# Nanobody replacements against an Actinomycetes acyl carrier protein

Target, acyl carrier protein from Actinomycetes: MSLRADLYADITGFLTAKCDADPDELSAESDLYNDIGIDSLDLVAMAQTLQGAYGISMDDERIGSLRTVGDVLEFAVSKVETTATV

Starting nanobody, numbered sequentially along the chain: EVQLVESGGGLVQPGGSLRLSCAASGRTSSIYAMAWYRQAPGKGRELVAGIRGAYVIIYADSVKGRFTISRDNAKNTLYLQMNSLRPEDTAVYYCAASTTYLDLFEMRRPEAYDYWGQGTLVTVSS

In silico complex, binder last:
């Protein structure tokens, strides 16, 4: 599977398993706060999960500006690609 | 059809180290995820570490910083380097593989893995 597909599956898996999101209703356009209803602690927990599993740093002040599943996906993709190229 | 064979288990003193190997054979190109699980007497199998694709590694909290999972794709071999061993690490260690895609949470569930090795015993005792 591609990196993007892996990250999308892991992001939506977190939302489903930890945040009680309905997997059939999730998409890249889903708003984390308004559609899914996570809080900032959930976002931090999701970032830490991805950081541990992918060996990346998501410790960036811009995390607070992420609004949708797609925003998290593209942020994480960028971090993996930056770490891999060193 | 995937076959997994573990090796490297043994008796070691607390604080010691061991390196486990798991040789995969058969349709190894169909493997999406591999993991080490362990089972202590009277307990269920628990995740130790897992690896999926090129990017994803997970660990049980109890082994983080002490154990390292790795894979040699050319040899189709999964490794577990175990350092700073403790008596509570005593268990039969199993290699597992899945030929279906697993997300990060499915990787932590033994029911998600299709293939299992025979196990190798690790005993940590003075």
């Amino acid at each position: 599977m591609s990196l993007r597909a892996d990250l999308y599956a892991d992001i939506t898996g977190f939302l489903t398993a930890k945040c009680d999101a309905d997997p059939d209703e999730l998409s890249a356009e889903s708003d984390l706060y308004n559609d899914i209803g996570i809080d900032s602690l959930d976002l931090v927990a999701m970032a830490q999960t991805l950081q541990g599993a992918y060996g990346i740093s998501m410790d960036d002040e811009r995390i607070g500006s992420l609004r949708t599943v797609g925003d998290v996906l593209e942020f994480a993709v960028s971090k993996v690609e930056t770490t891999a190229t060193v | 059809e995937v076959q997994l064979v573990e090796s490297g288990g043994g008796l070691v003193q607390p604080g010691g180290s061991l390196r486990l190997s798991c040789a995969a054979s058969g349709r190894t190109s169909s493997i999406y995820a591999m993991a080490w699980y362990r089972q202590a007497p009277g307990k269920g199998r628990e995740l130790v570490a897992g690896i999926r694709g090129a990017y994803v590694i997970i660990y049980a909290d109890s082994v983080k910083g002490r154990f390292t999972i790795s894979r040699d794709n050319a040899k189709n071999t999964l490794y577990l380097q175990m350092n700073s061993l403790r008596p509570e690490d005593t268990a039969v260690y199993y290699c597992a593989a899945s030929t279906t895609y697993l997300d990060l949470f499915e990787m932590r569930r033994p029911e998600a893995y299709d293939y299992w090795g025979q196990g190798t015993l690790v005993t940590v005792s003075s």

All structures and effects described here are computed predictions, and none has been checked by experiment.

## CDR3 and the target helix around Asp10

There is reason to expect that D103N makes binding stronger than in the starting design. In the binder's CDR3, both Asp103 and Asn103 only graze target Ala9, Asp10 and Gly13, while binder Tyr101 stops packing against target Asp6. Removing a negative charge near target Asp10 may be part of the benefit. This mutant becomes the incumbent, the design on which the next replacement is made.

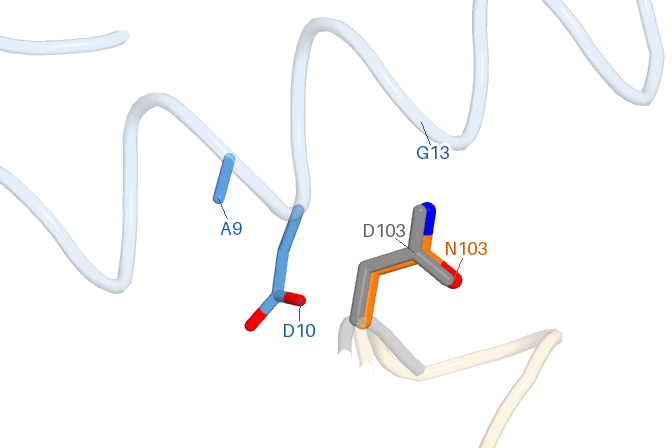
D103N beside target Ala9, Asp10 and Gly13, with the old side chain gray, the new one orange and target residues blue. The close-ups each come from a single predicted structure, whose polar contacts are dashed; the text goes by what most predictions agree on, which may be fewer bonds.

With Y101F and L104S together, binding is expected to fall far below the incumbent's. Binder Tyr101 hydrogen-bonds to target Asp6 and rests on target Met1 and Ala9. Binder Leu104 lies against target Asp10 and Ala53, with a backbone hydrogen bond to that aspartate. The mutant cannot be placed reliably, and the missing hydroxyl, the missing leucine side chain or both could be responsible.

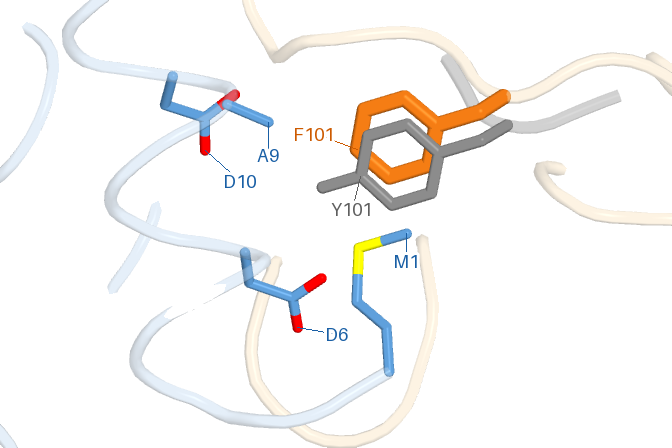
Y101F with target Met1, Asp6, Ala9 and Asp10.

## CDR2 and CDR3 between target Asp10 and Tyr54

Against the incumbent, the mutant with Y55I and P110A wins on predicted affinity. In CDR2, Tyr55 contacts target Leu3, Tyr54 and Val80, whereas the smaller Ile55 keeps only Tyr54. Binder position 110, in CDR3, has no stable target contact before or after. The contacts do not explain the gain, and both replacements are carried forward.

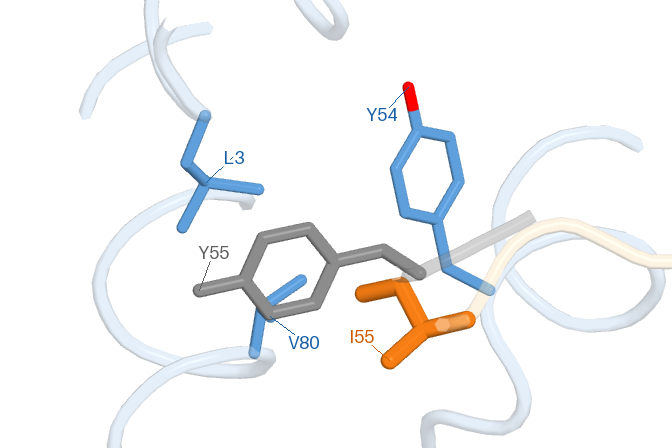
Y55I with target Leu3, Tyr54 and Val80.

There is reason to expect that L104R makes binding much weaker. Binder Leu104 fits against target Asp10 and Ala53, but the arginine mutant has no dependable binding pose. Although arginine could in principle pair with the aspartate, its long, charged side chain probably suits this spot less well than a compact hydrophobic one.

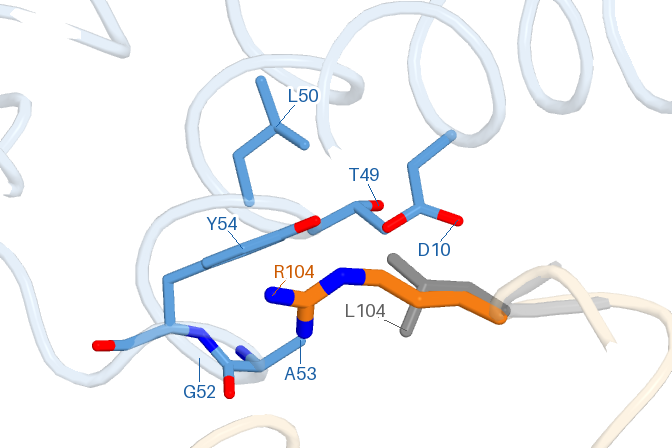
L104R laid onto the incumbent's pose, near target Asp10, Leu50 and Ala53.

Once I57T is made, binding is expected to increase. Both residues form the same backbone-to-backbone hydrogen bond from CDR2 to target Ala53, so the contacts offer no explanation. Threonine keeps the branched shape and may be more comfortable near water. This mutant is the new incumbent.

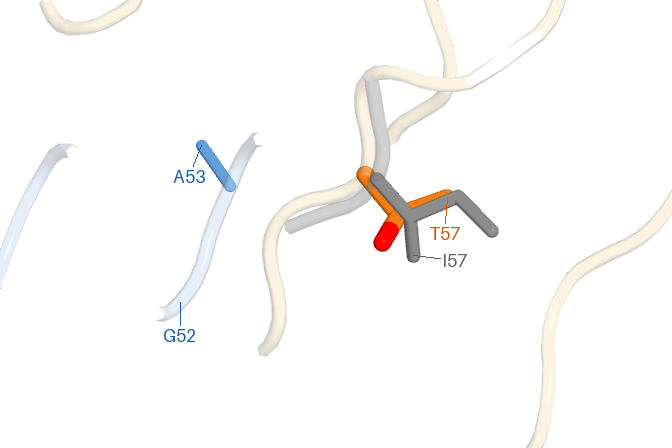
I57T with target Gly52 and Ala53.

The reversion N103D loses heavily to the incumbent on predicted affinity. Binder Asn103 only brushes target Ala9, Asp10 and Gly13, yet restoring aspartate leaves the complex without a reliable arrangement. This supports the inference that a negative charge is unwelcome beside target Asp10, and Asn103 stays.

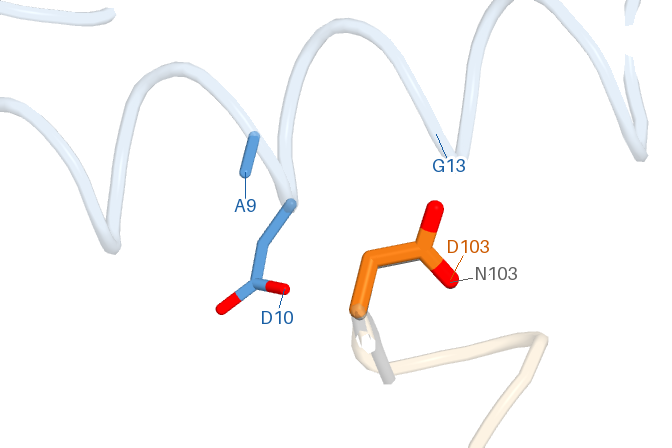
N103D laid onto the incumbent's pose, near target Ala9, Asp10 and Gly13.

There is reason to expect that R52E with L104W greatly weakens binding. In CDR2, Arg52 forms a salt bridge with target Asp10 and a hydrogen bond to target Tyr54, and binder Leu104 touches the same aspartate. No trustworthy pose emerges for the mutant. Glutamate could repel the aspartate and tryptophan could crowd the leucine's site, but the two effects cannot be separated.

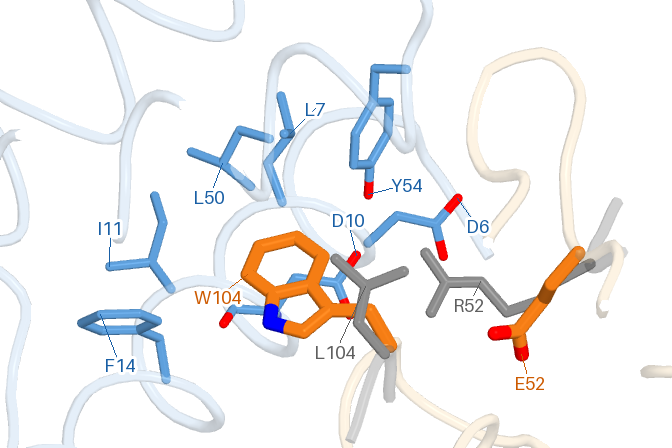
R52E and L104W laid onto the incumbent's pose, near target Asp10, Phe14, Leu50 and Tyr54.

With I55E and I58W, binding is expected to decrease sharply. In the current incumbent, Ile55 just skims target Ala53, Tyr54 and Val80, and Glu55 retains only the light touch on Ala53. Binder position 58 has no lasting contact with either side chain. A charge beside a largely nonpolar patch may be costly, though the bulky tryptophan could also contribute.

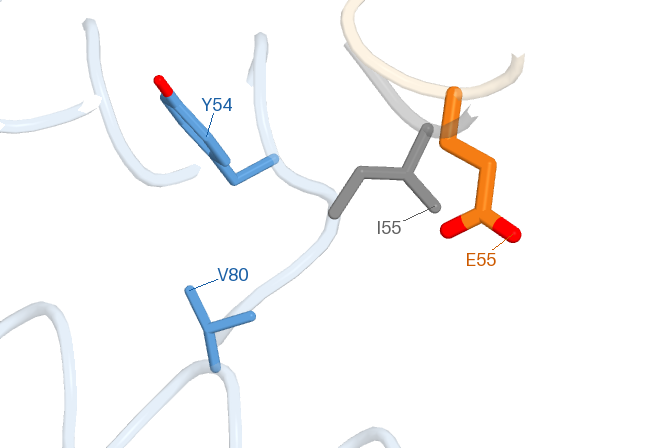
I55E with target Tyr54 and Val80.

## The target's N-terminal end and neighboring helices

Against the incumbent, the mutant with Y101W and N103S loses by a wide margin on predicted affinity. Binder Trp101 keeps the tyrosine's contacts with target Met1 and Ala9 and its hydrogen bond to target Asp6, adding packing on that aspartate. Binder Ser103 grazes only target Asp10, where asparagine also reaches Ala9 and Gly13. These small differences do not readily account for so large a loss.

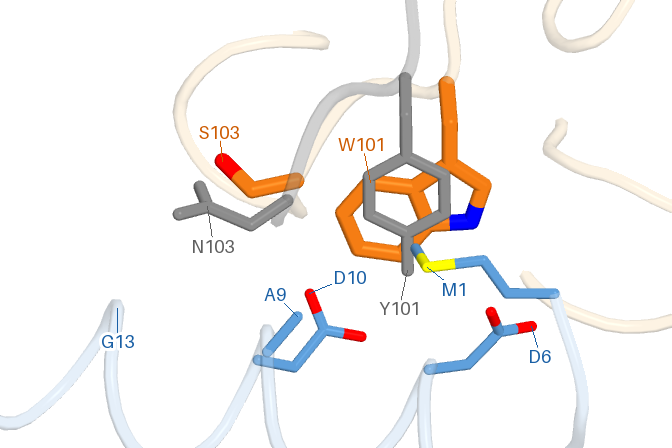
Y101W and N103S with target Met1, Asp6, Ala9, Asp10 and Gly13.

There is reason to expect that L104A makes binding far weaker. Alanine could still offer the backbone hydrogen bond to target Asp10, yet the mutant finds no convincing pose. The leucine side chain itself, lying against target Asp10 and Ala53, therefore seems to supply packing that a methyl group cannot.

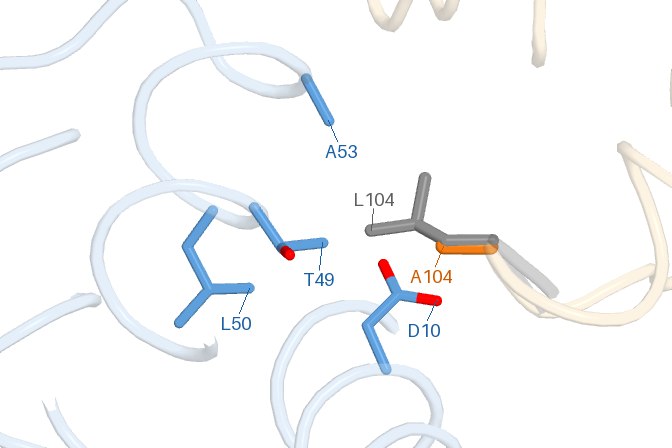
L104A laid onto the incumbent's pose, near target Asp10, Thr49, Leu50 and Ala53.

Once G53H and Y101S are introduced, binding is expected to decrease. In CDR2, His53 lightly touches target Asp6, where glycine has no steady contact. Binder Ser101 loses the hydrogen bond to target Asp6 and the packing on target Ala9, and scarcely reaches target Met1. Binder Tyr32 gains a hydrogen bond to target Asp6 and binder Val56 gains packing on target Ala53, apparently too little to compensate.

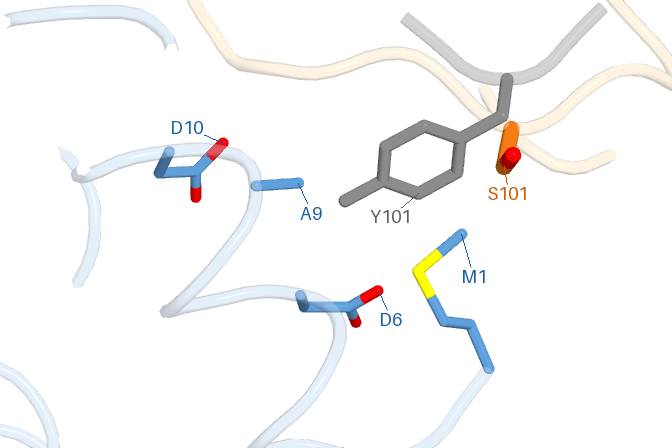
Y101S with target Met1, Asp6, Ala9 and Asp10.

## The target surfaces at Tyr54 and Phe14

V56W loses heavily to the incumbent on modelled affinity. In CDR2, Val56 sits against the ring of target Tyr54, and with tryptophan there the binder cannot be positioned with confidence. The indole is probably too large for the space.

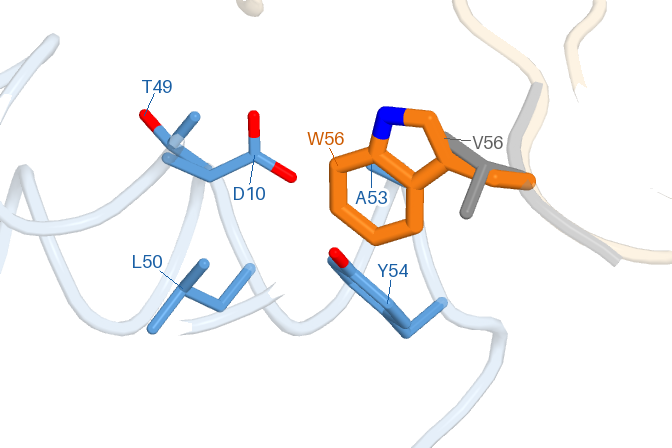
V56W laid onto the incumbent's pose, near target Leu50, Ala53 and Tyr54.

There is reason to expect that F105Y makes binding much weaker. In CDR3, Phe105 covers target Gly13, Phe14, Ala17 and Lys18, a helical surface where the small glycine and alanine leave room for a ring. The tyrosine mutant has no reliable pose, suggesting that its hydroxyl either clashes or is buried without a partner.

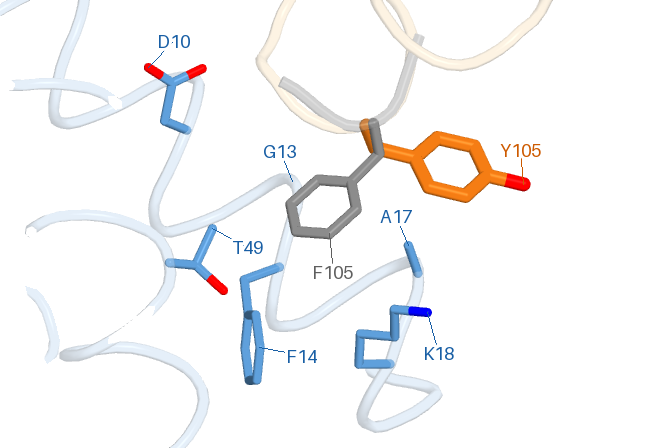
F105Y laid onto the incumbent's pose, near target Gly13, Phe14, Ala17 and Lys18.

With T57S and I58M, binding is expected to drop below the incumbent's. Binder Ser57 preserves the backbone hydrogen bond with target Ala53, and binder Met58, like isoleucine, makes no steady contact. The contacts leave the loss unexplained, although giving up two β-branched residues might loosen this stretch of CDR2.

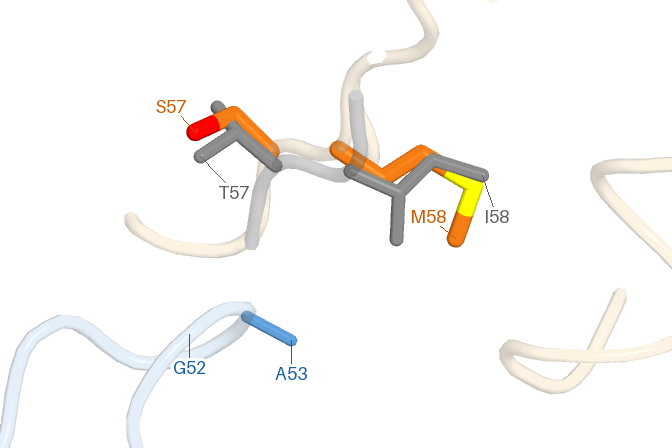
T57S and I58M with target Gly52 and Ala53.

## Along the target helix from Asp6 to Lys18

Against the incumbent, the mutant with Y101R and L104A loses by a large margin on predicted affinity. It has no dependable pose in place of the Tyr101 and Leu104 contacts around target Asp6 and Asp10. Since L104A alone has a similar effect, this shows only that arginine near these acidic residues does not rescue it.

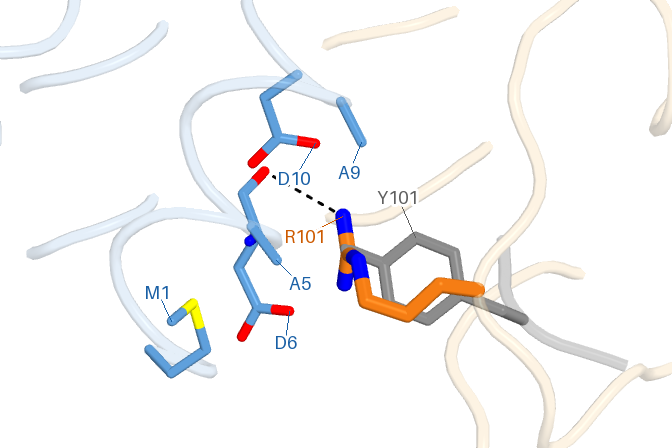
Y101R with target Met1, Asp6, Ala9 and Asp10.

There is reason to expect that Y101W alone makes binding neither appreciably stronger nor weaker. Like tyrosine, tryptophan lays a ring on target Met1 and Ala9 and hydrogen-bonds to target Asp6. Its extra packing on that aspartate, and that of binder Val56 on target Ala53, brings no clear benefit, so Tyr101 stays. The tie points to N103S as the likely liability in the earlier pairing with Y101W, so binder position 103 seems to need more than a neutral side chain.

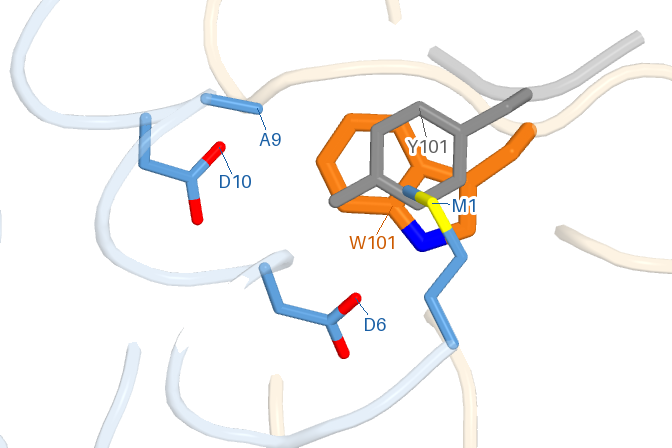
Y101W with target Met1, Asp6, Ala9 and Asp10.

With V56I, binding is expected to stay about level with the incumbent's. Binder Ile56 keeps the contact with target Tyr54 and adds target Asp6 and Ala53, while binder Arg52 gains a salt bridge to target Asp6. The site seems to tolerate one more carbon, but the added contacts yield no predicted advantage, and Val56 is retained.

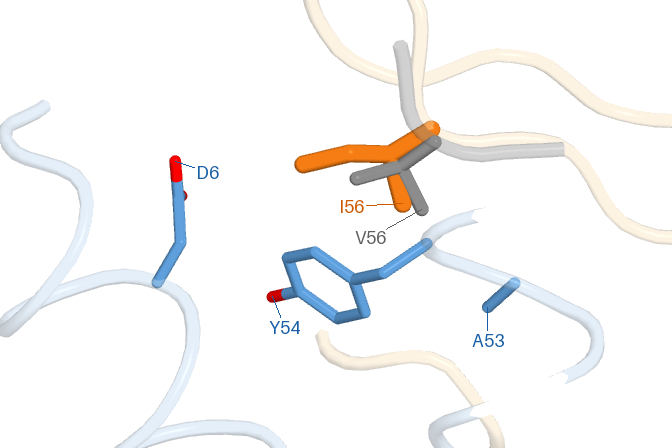
V56I with target Asp6, Ala53 and Tyr54.

F105M loses badly to the incumbent on predicted affinity. Where binder Phe105 spans target Gly13, Phe14, Ala17 and Lys18, the methionine mutant cannot be placed reliably. A flexible hydrophobic chain appears to be a poor substitute for a flat, rigid ring.

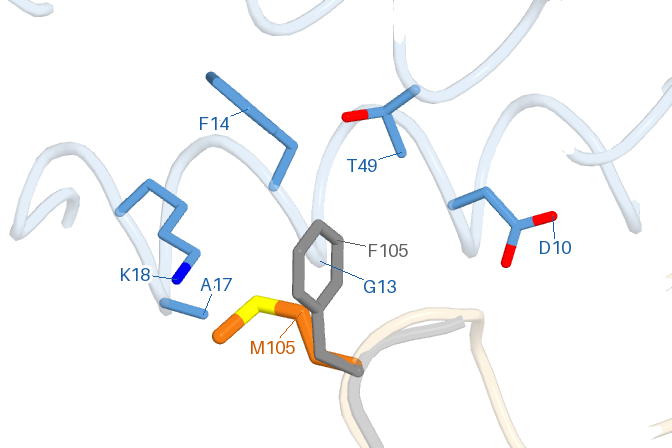
F105M laid onto the incumbent's pose, near target Gly13, Phe14, Ala17 and Lys18.

## The whole interface

The best design overall carries Y55I, I57T, D103N and P110A. It is predicted to bind far better than the starting nanobody, with moderate confidence in the modelled interface.

Final nanobody: EVQLVESGGGLVQPGGSLRLSCAASGRTSSIYAMAWYRQAPGKGRELVAGIRGAIVTIYADSVKGRFTISRDNAKNTLYLQMNSLRPEDTAVYYCAASTTYLNLFEMRRAEAYDYWGQGTLVTVSS

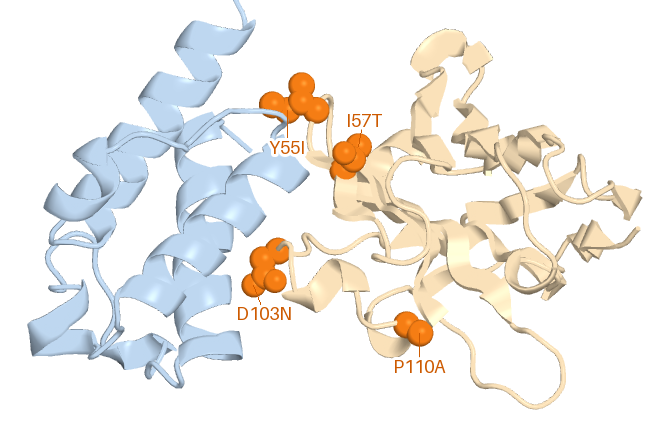
The final complex, with the target pale blue, the binder pale orange and side chains that differ from the start as orange spheres.

The predictions favor a binder whose CDR3 follows the target helix from Asp6 to Lys18. They call for leucine at binder position 104, against target Asp10 and Ala53, and phenylalanine at 105, over target Gly13, Phe14, Ala17 and Lys18. Binder position 101 suits an aromatic residue that can hydrogen-bond to target Asp6, either tyrosine or tryptophan, and 103 does best with asparagine. In CDR2, the favored arrangement has Arg52 paired with target Asp10, valine or isoleucine at 56 against target Tyr54, and threonine at 57 with its backbone bonded to target Ala53.

On the binder, the predictions argue against aspartate and probably serine at 103, alanine or arginine at 104, tyrosine or methionine at 105, and tryptophan at 56. Glutamate at 52 or 55 and serine at 101 are also suspect, though each appears only alongside another replacement.